# Swaps in a minibinder against ribosomal protein bS6

The target was small ribosomal subunit protein bS6.

Target sequence: MRHYEVMVILDPDLEERAVSPLIETFLAVVRNGGGKVEKVDTWGRRRLSYEINKKPEGIYSVIDINATPDVVKELDRQLNLNESVLRTKVLRPETH

Starting binder sequence: MSEEIKRMLHEYAFEIFDALAEMGDEELEAEAEELYGKIRYSPEAREKFIELYEEVRRMREAR

All structures and binding effects described here are model predictions, not experimental measurements.

## Trial 1: F14M/E15Q

F14M/E15Q was a poorer predicted binder than the starting design. In the binder's first helix, Phe14 had rested against target Met7 and Ile9; methionine kept Met7 but traded Ile9 for Trp43 and Tyr60. Gln15 lay against target Leu48, abandoning Glu15's hydrogen bond to Ser49. Either loss could have mattered.

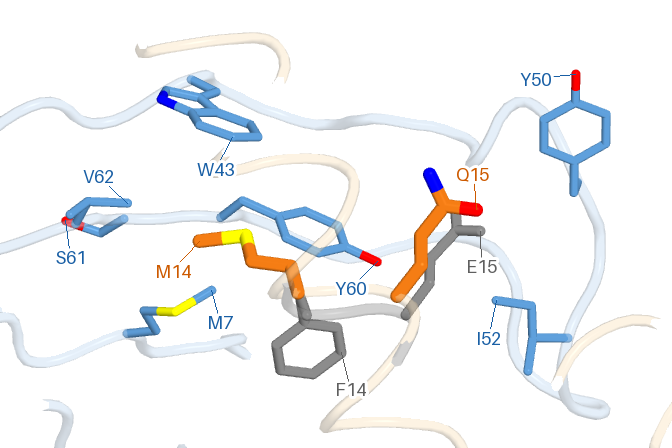
F14M/E15Q near target Met7, Trp43 and Tyr60, with old side chains gray, new ones orange and target residues blue. Throughout, dashed lines are the polar contacts of just the one model drawn; the description keeps to bonds found in a majority of the models.

## Trial 2: E33N/R60M/R63L

With E33N/R60M/R63L, computed binding went down sharply. The binder's Glu33, in helix 2, had formed a salt bridge with target Lys89, and its Arg60, in helix 3, had hydrogen-bonded to target Tyr50. Terminal Arg63 had no lasting partner. The variant could not be placed reliably, so its contacts offered no explanation.

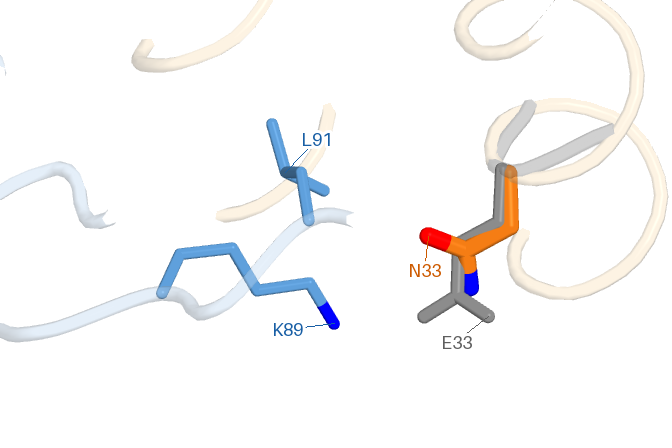
E33N beside target Lys89 and Leu91.

## Trial 3: E29K/Y41F/R60K

E29K/Y41F/R60K came out far behind in the prediction, again without a trustworthy binding position. Binder Glu29, in helix 2, had paired with target Lys89, so a lysine there plausibly turned attraction into repulsion. However, the swaps also altered the binder's loop residue Tyr41, which had touched target His96, and Arg60 beside target Tyr50.

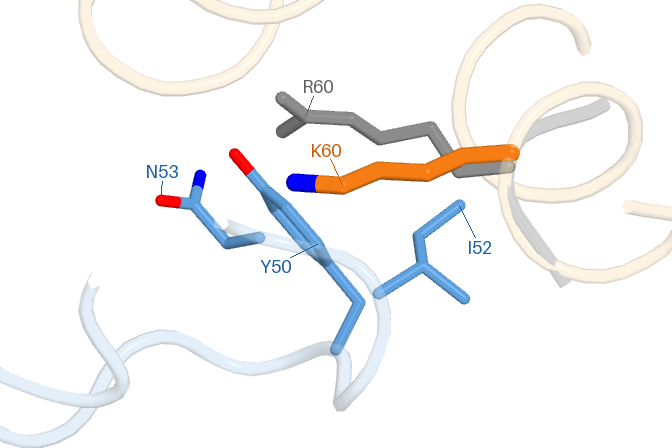
R60K near target Tyr50 and Ile52, with the variant superimposed on the earlier design's pose.

## Trial 4: F14Y

F14Y alone was expected to be a much weaker binder. Its placement was uncertain, but the only addition was a hydroxyl on the ring that had met target Met7 and Ile9. That nonpolar patch probably had no room for it, or no partner to compensate for burying it.

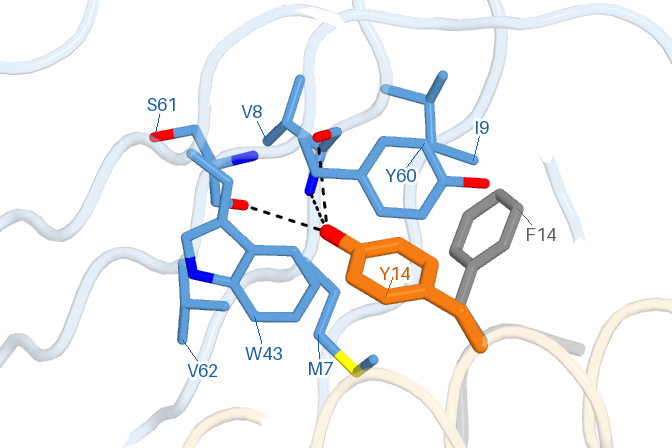
F14Y among target Met7, Ile9, Trp43, Tyr60 and Val62.

## Trial 5: H10K/D18N

H10K/D18N improved predicted binding and became the running best. In helix 1, His10 had hydrogen-bonded to target Glu5 and touched Trp43 and Val62; Lys10 lay along Met7 and Trp43. Binder Asp18 had bonded to target Tyr50 and formed a salt bridge with Arg87. Asn18 hydrogen-bonded to Arg87 and the Tyr50 backbone, and reached Ile52.

An amide can donate as well as accept hydrogen bonds, which may have suited this loop, though the two swaps were not separated. The gain came despite lost salt bridges from binder Glu3 and Arg7 to target Lys39 and Asp41.

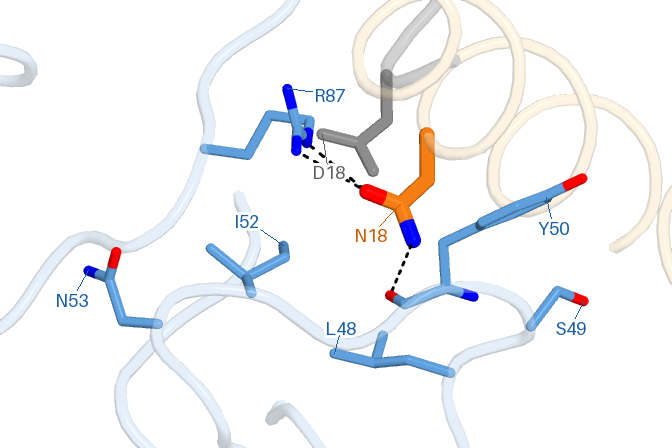
D18N near target Tyr50, Ile52 and Arg87.

## Trial 6: E4A/L9F/R60M

E4A/L9F/R60M was a better predicted binder and was carried forward. Binder positions 4 and 9, in helix 1, had no persistent target contact before or after. Arg60 had by now been lying against target Ser49 and Tyr50; Met60 kept only Tyr50, a reasonable partner for a nonpolar chain. Binder Lys10 gained target Val62, while Asn18 lost its hydrogen bonds. These contacts did not clearly explain the improvement, but R60M alone now seemed an unlikely cause of trial 2's result.

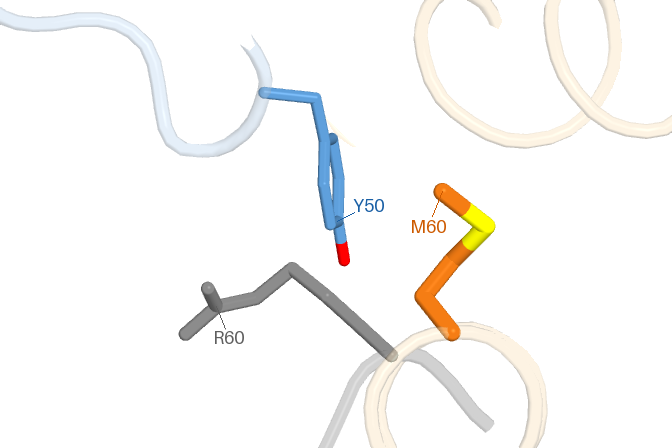
R60M beside target Tyr50, with the old binder superimposed on the new pose.

## Trial 7: E15D/E33M/E34D

Predicted binding was greatly reduced by E15D/E33M/E34D. The shorter Asp15 lost the binder's hydrogen bond to target Ser49. Met33 still lay against target Lys89 but could not form a salt bridge, and Asp34 lost a marginal contact with target Thr95. The missing polar links at binder positions 15 and 33 were the likeliest causes.

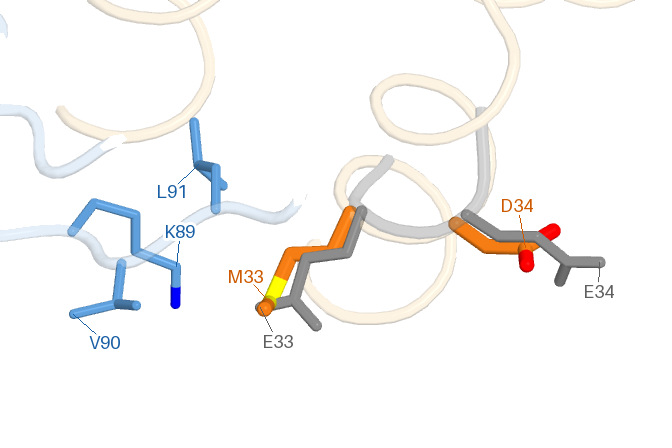
E33M and E34D near target Lys89 and Leu91.

## Trial 8: A19W/A21S/E22P

A19W/A21S/E22P was a far poorer predicted binder. Late in helix 1, bulky Trp19 met target Ser49, whereas alanine had touched Tyr50. Ser21 only grazed target Arg87, where alanine had sat snugly, and Pro22 gave up glutamate's salt bridge to that arginine. Proline may also have distorted the helix, and binder Glu15 lost its bond to target Ser49.

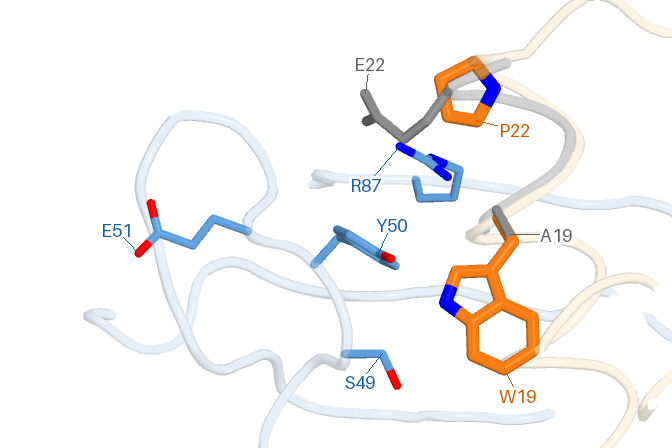
A19W and E22P near target Ser49, Tyr50 and Arg87.

## Trial 9: E22Q

Computed binding went up with E22Q, the next running best. Binder Glu22 had paired with target Arg87; Gln22 instead hydrogen-bonded to the backbone of target Tyr50 and Glu51. Binder Asn18 also recovered its bonds to Arg87 and the Tyr50 backbone, along with its Ile52 contact. This network of neutral amides was apparently worth more than the salt bridge.

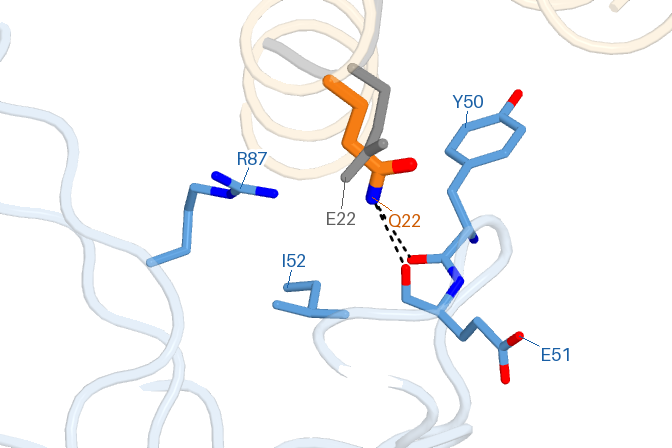
E22Q near target Tyr50, Glu51 and Arg87.

## Trial 10: R7I/G37Y

R7I/G37Y was expected to be a much weaker binder. In helix 1, Ile7 scarcely reached target Trp43, against which arginine had lain. In helix 2, Gly37 had hydrogen-bonded through its backbone to target Thr95; Tyr37 instead met Arg92 and Pro93, bonding to the Arg92 backbone. The large ring may have displaced the target's tail. Binder Lys10 also lost target Met7, and binder Arg40 lost its salt bridge to Glu5.

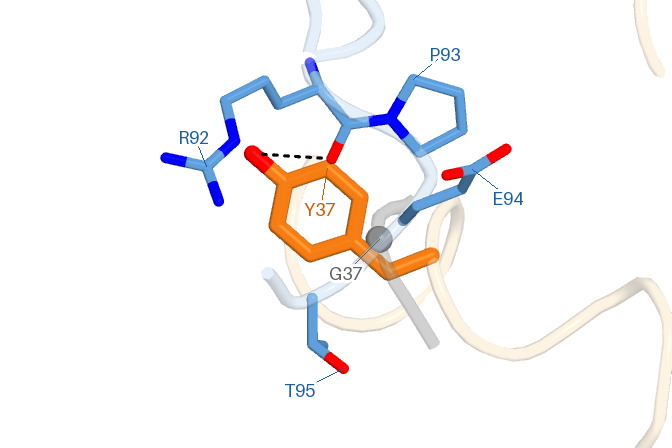
G37Y beside target Arg92, Pro93 and Thr95.

## Trial 11: A19G/G37S/Y53R

A19G/G37S/Y53R came out ahead in the prediction and became the running best. The swapped binder residues themselves touched little: Gly19 drew back from target Tyr50, Ser37 exchanged the Thr95 bonds for faint contacts with Arg92 and Glu94, and helix 3 position 53 remained unengaged. Meanwhile, binder Glu15 settled against target Ser49 and Tyr50, and binder Val56 against Tyr50. The benefit may have been indirect, through a closer fit around that tyrosine.

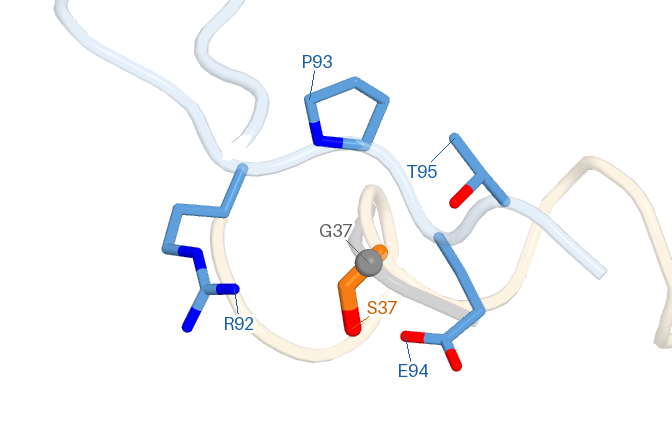
G37S near target Arg92, Glu94 and Thr95.

## Trial 12: E11F

E11F reduced predicted binding. In helix 1, Glu11 had touched target Trp43 and formed a salt bridge with Arg46. Phenylalanine contacted both, plus Tyr60, but the added nonpolar surface apparently did not make up for the lost charge pairing.

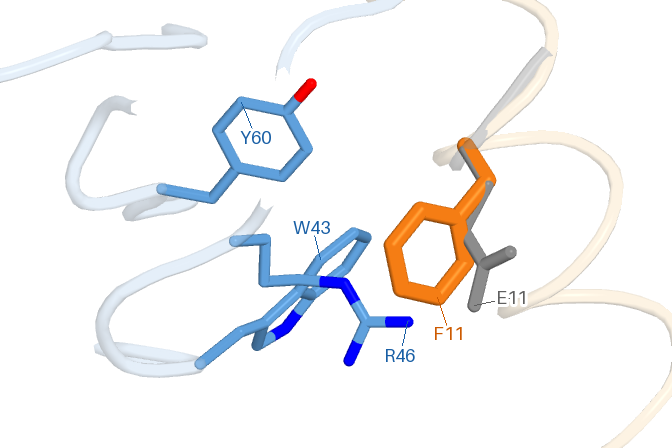
E11F beside target Trp43, Arg46 and Tyr60.

## Trial 13: E11D/F17L/E29L

E11D/F17L/E29L was a poorer predicted binder. Binder Asp11 preserved the contacts with target Trp43 and Arg46, and Leu17, in helix 1, met target Lys89 and Leu91 as phenylalanine had. Leu29 touched Lys89 but lost the salt bridge. That was the clearest change, although the smaller side chains at 11 and 17 may also have fitted less well.

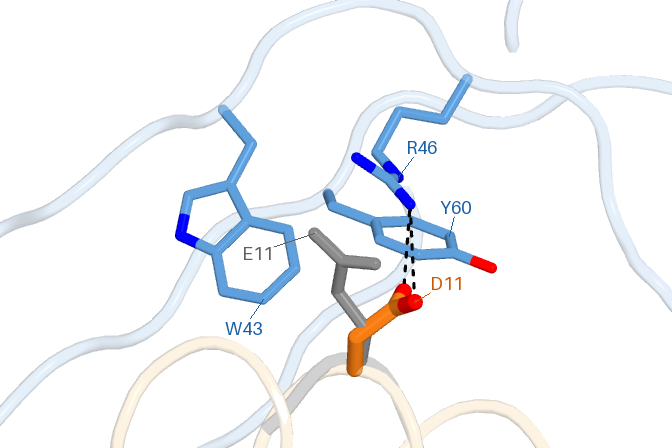
E11D near target Trp43 and Arg46.

## Trial 14: Y41S

Y41S left predicted binding essentially unchanged and was not kept. The binder's loop traded a ring contact with target His96 for a hydrogen bond to Glu94, while binder Arg40 lost its salt bridge to Glu5. Either the changes balanced or these peripheral contacts mattered little.

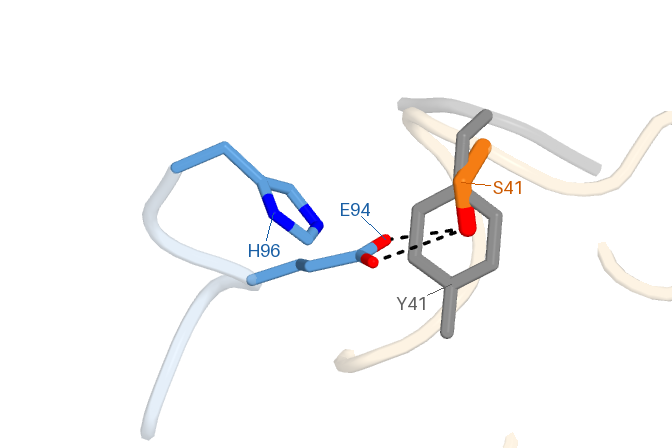
Y41S near target Glu94 and His96.

## Trial 15: Q22N/S37Q/V56A

Computed binding went down steeply with Q22N/S37Q/V56A. Binder Asn22 retained the bond to the target's Glu51 backbone and added one to Arg87. Gln37 bonded to the target's Arg92 backbone, much as Tyr37 had. However, Ala56 hardly reached target Tyr50, and binder Glu29 and Tyr41 lost close contact with Lys89 and His96, respectively. The new hydrogen bonds may have been outweighed by looser packing or by crowding at position 37.

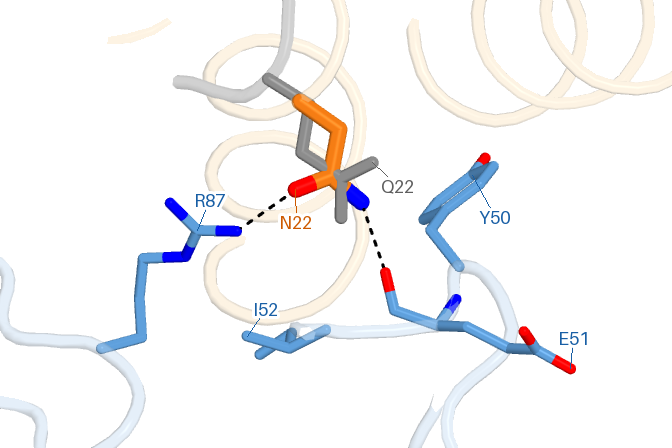
Q22N near target Glu51 and Arg87.

## Trial 16: F17I/R57H/M60Y

F17I/R57H/M60Y fell far behind in the prediction. Binder Ile17 kept target Lys89 but lost Leu91. In helix 3, His57 hydrogen-bonded to target Tyr50, which arginine had only brushed, and Tyr60 took over methionine's contact with that ring. Binder Glu15 lost its Tyr50 contact. Poorer coverage of Leu91 or extra bulk beside Tyr50 could have been responsible.

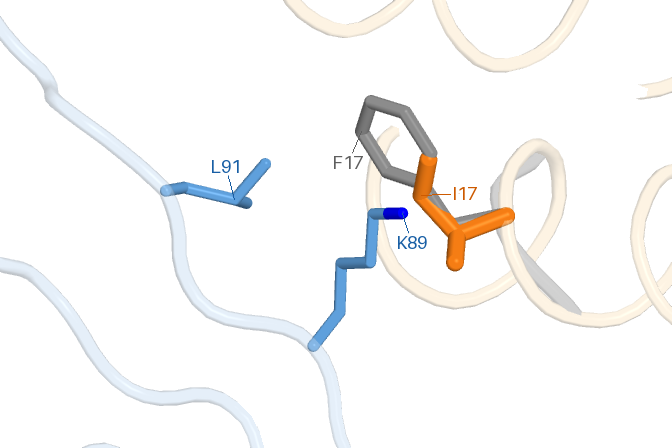
F17I beside target Lys89 and Leu91.

## Trial 17: R7T

With R7T, predicted binding stayed about the same, and the running best stood. Binder Thr7 still touched target Trp43 and removed the positive charge near Arg46, to no evident benefit. This tolerance suggested that G37Y had been the more damaging swap in trial 10, although isoleucine was never tried alone.

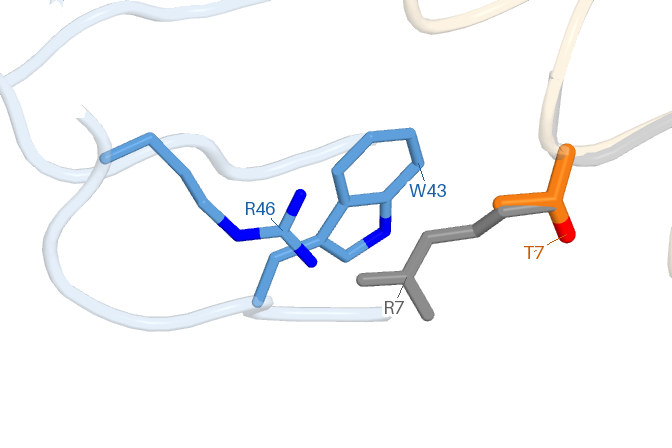
R7T near target Trp43 and Arg46.

## Trial 18: R57H

R57H alone made little difference to computed binding and was not adopted. Binder His57 again hydrogen-bonded to target Tyr50, while binder Glu15 lost its contact with that residue and Arg40 its salt bridge to target Glu5. The large drop in trial 16 therefore probably involved F17I, M60Y or both.

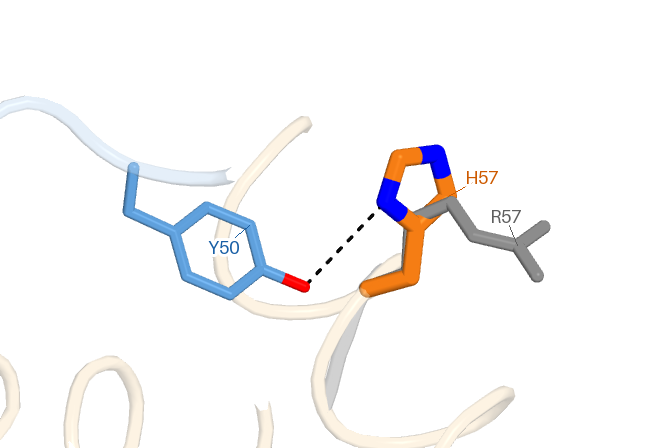
R57H beside target Tyr50.

## The final design and what bS6 asks of a binder

The overall best came from trial 11 and carried E4A/L9F/H10K/D18N/A19G/E22Q/G37S/Y53R/R60M. It was a far better predicted binder than the start, with a confidently modelled interface.

Final sequence: MSEAIKRMFKEYAFEIFNGLAQMGDEELEAEAEELYSKIRYSPEAREKFIELREEVRRMMEAR

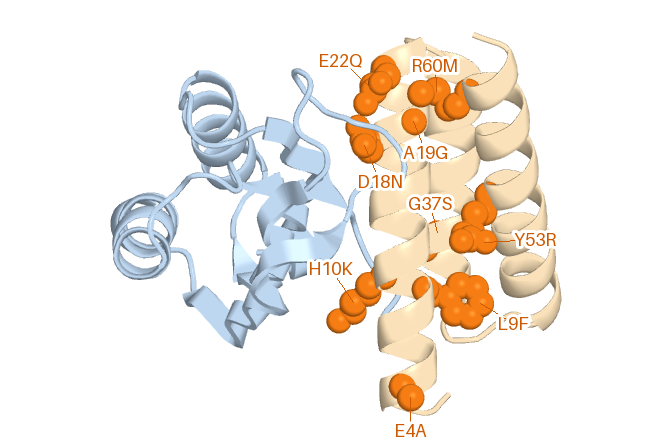
The final complex, with the target pale blue, the binder pale orange and side chains that differ from the start shown as orange spheres.

The predictions favored nonpolar cover over the target's strands. Binder Phe14 sat among Met7, Ile9, Trp43, Tyr60 and Val62, with Ala13 and Lys10 also on Met7, while binder Phe17 covered Lys89 and Leu91. Tyrosine at 14 was strongly disfavored, and combinations replacing either phenylalanine with an aliphatic residue also fell behind.

Around this core, the predictions favored complementary charges: binder Glu11 against target Arg46, Glu29 and Glu33 against Lys89, and Lys10 near Glu5. The evidence was direct for position 11 and came from combined swaps for the others.

At the target's Ser49 to Ile52 loop, the preferred designs had neutral amides, binder Asn18 and Gln22, bonding to the backbone. Binder Glu15 held Ser49, and Val56 and Met60 lay against Tyr50. Binder positions 7, 41 and 57 tolerated the single swaps tried.

The features to avoid, by these predictions, were a hydroxyl on the ring at binder position 14 and loss of the acid at 11. Less certainly, they included losing the acids facing target Lys89, proline at binder position 22, and large side chains at 19 or 37.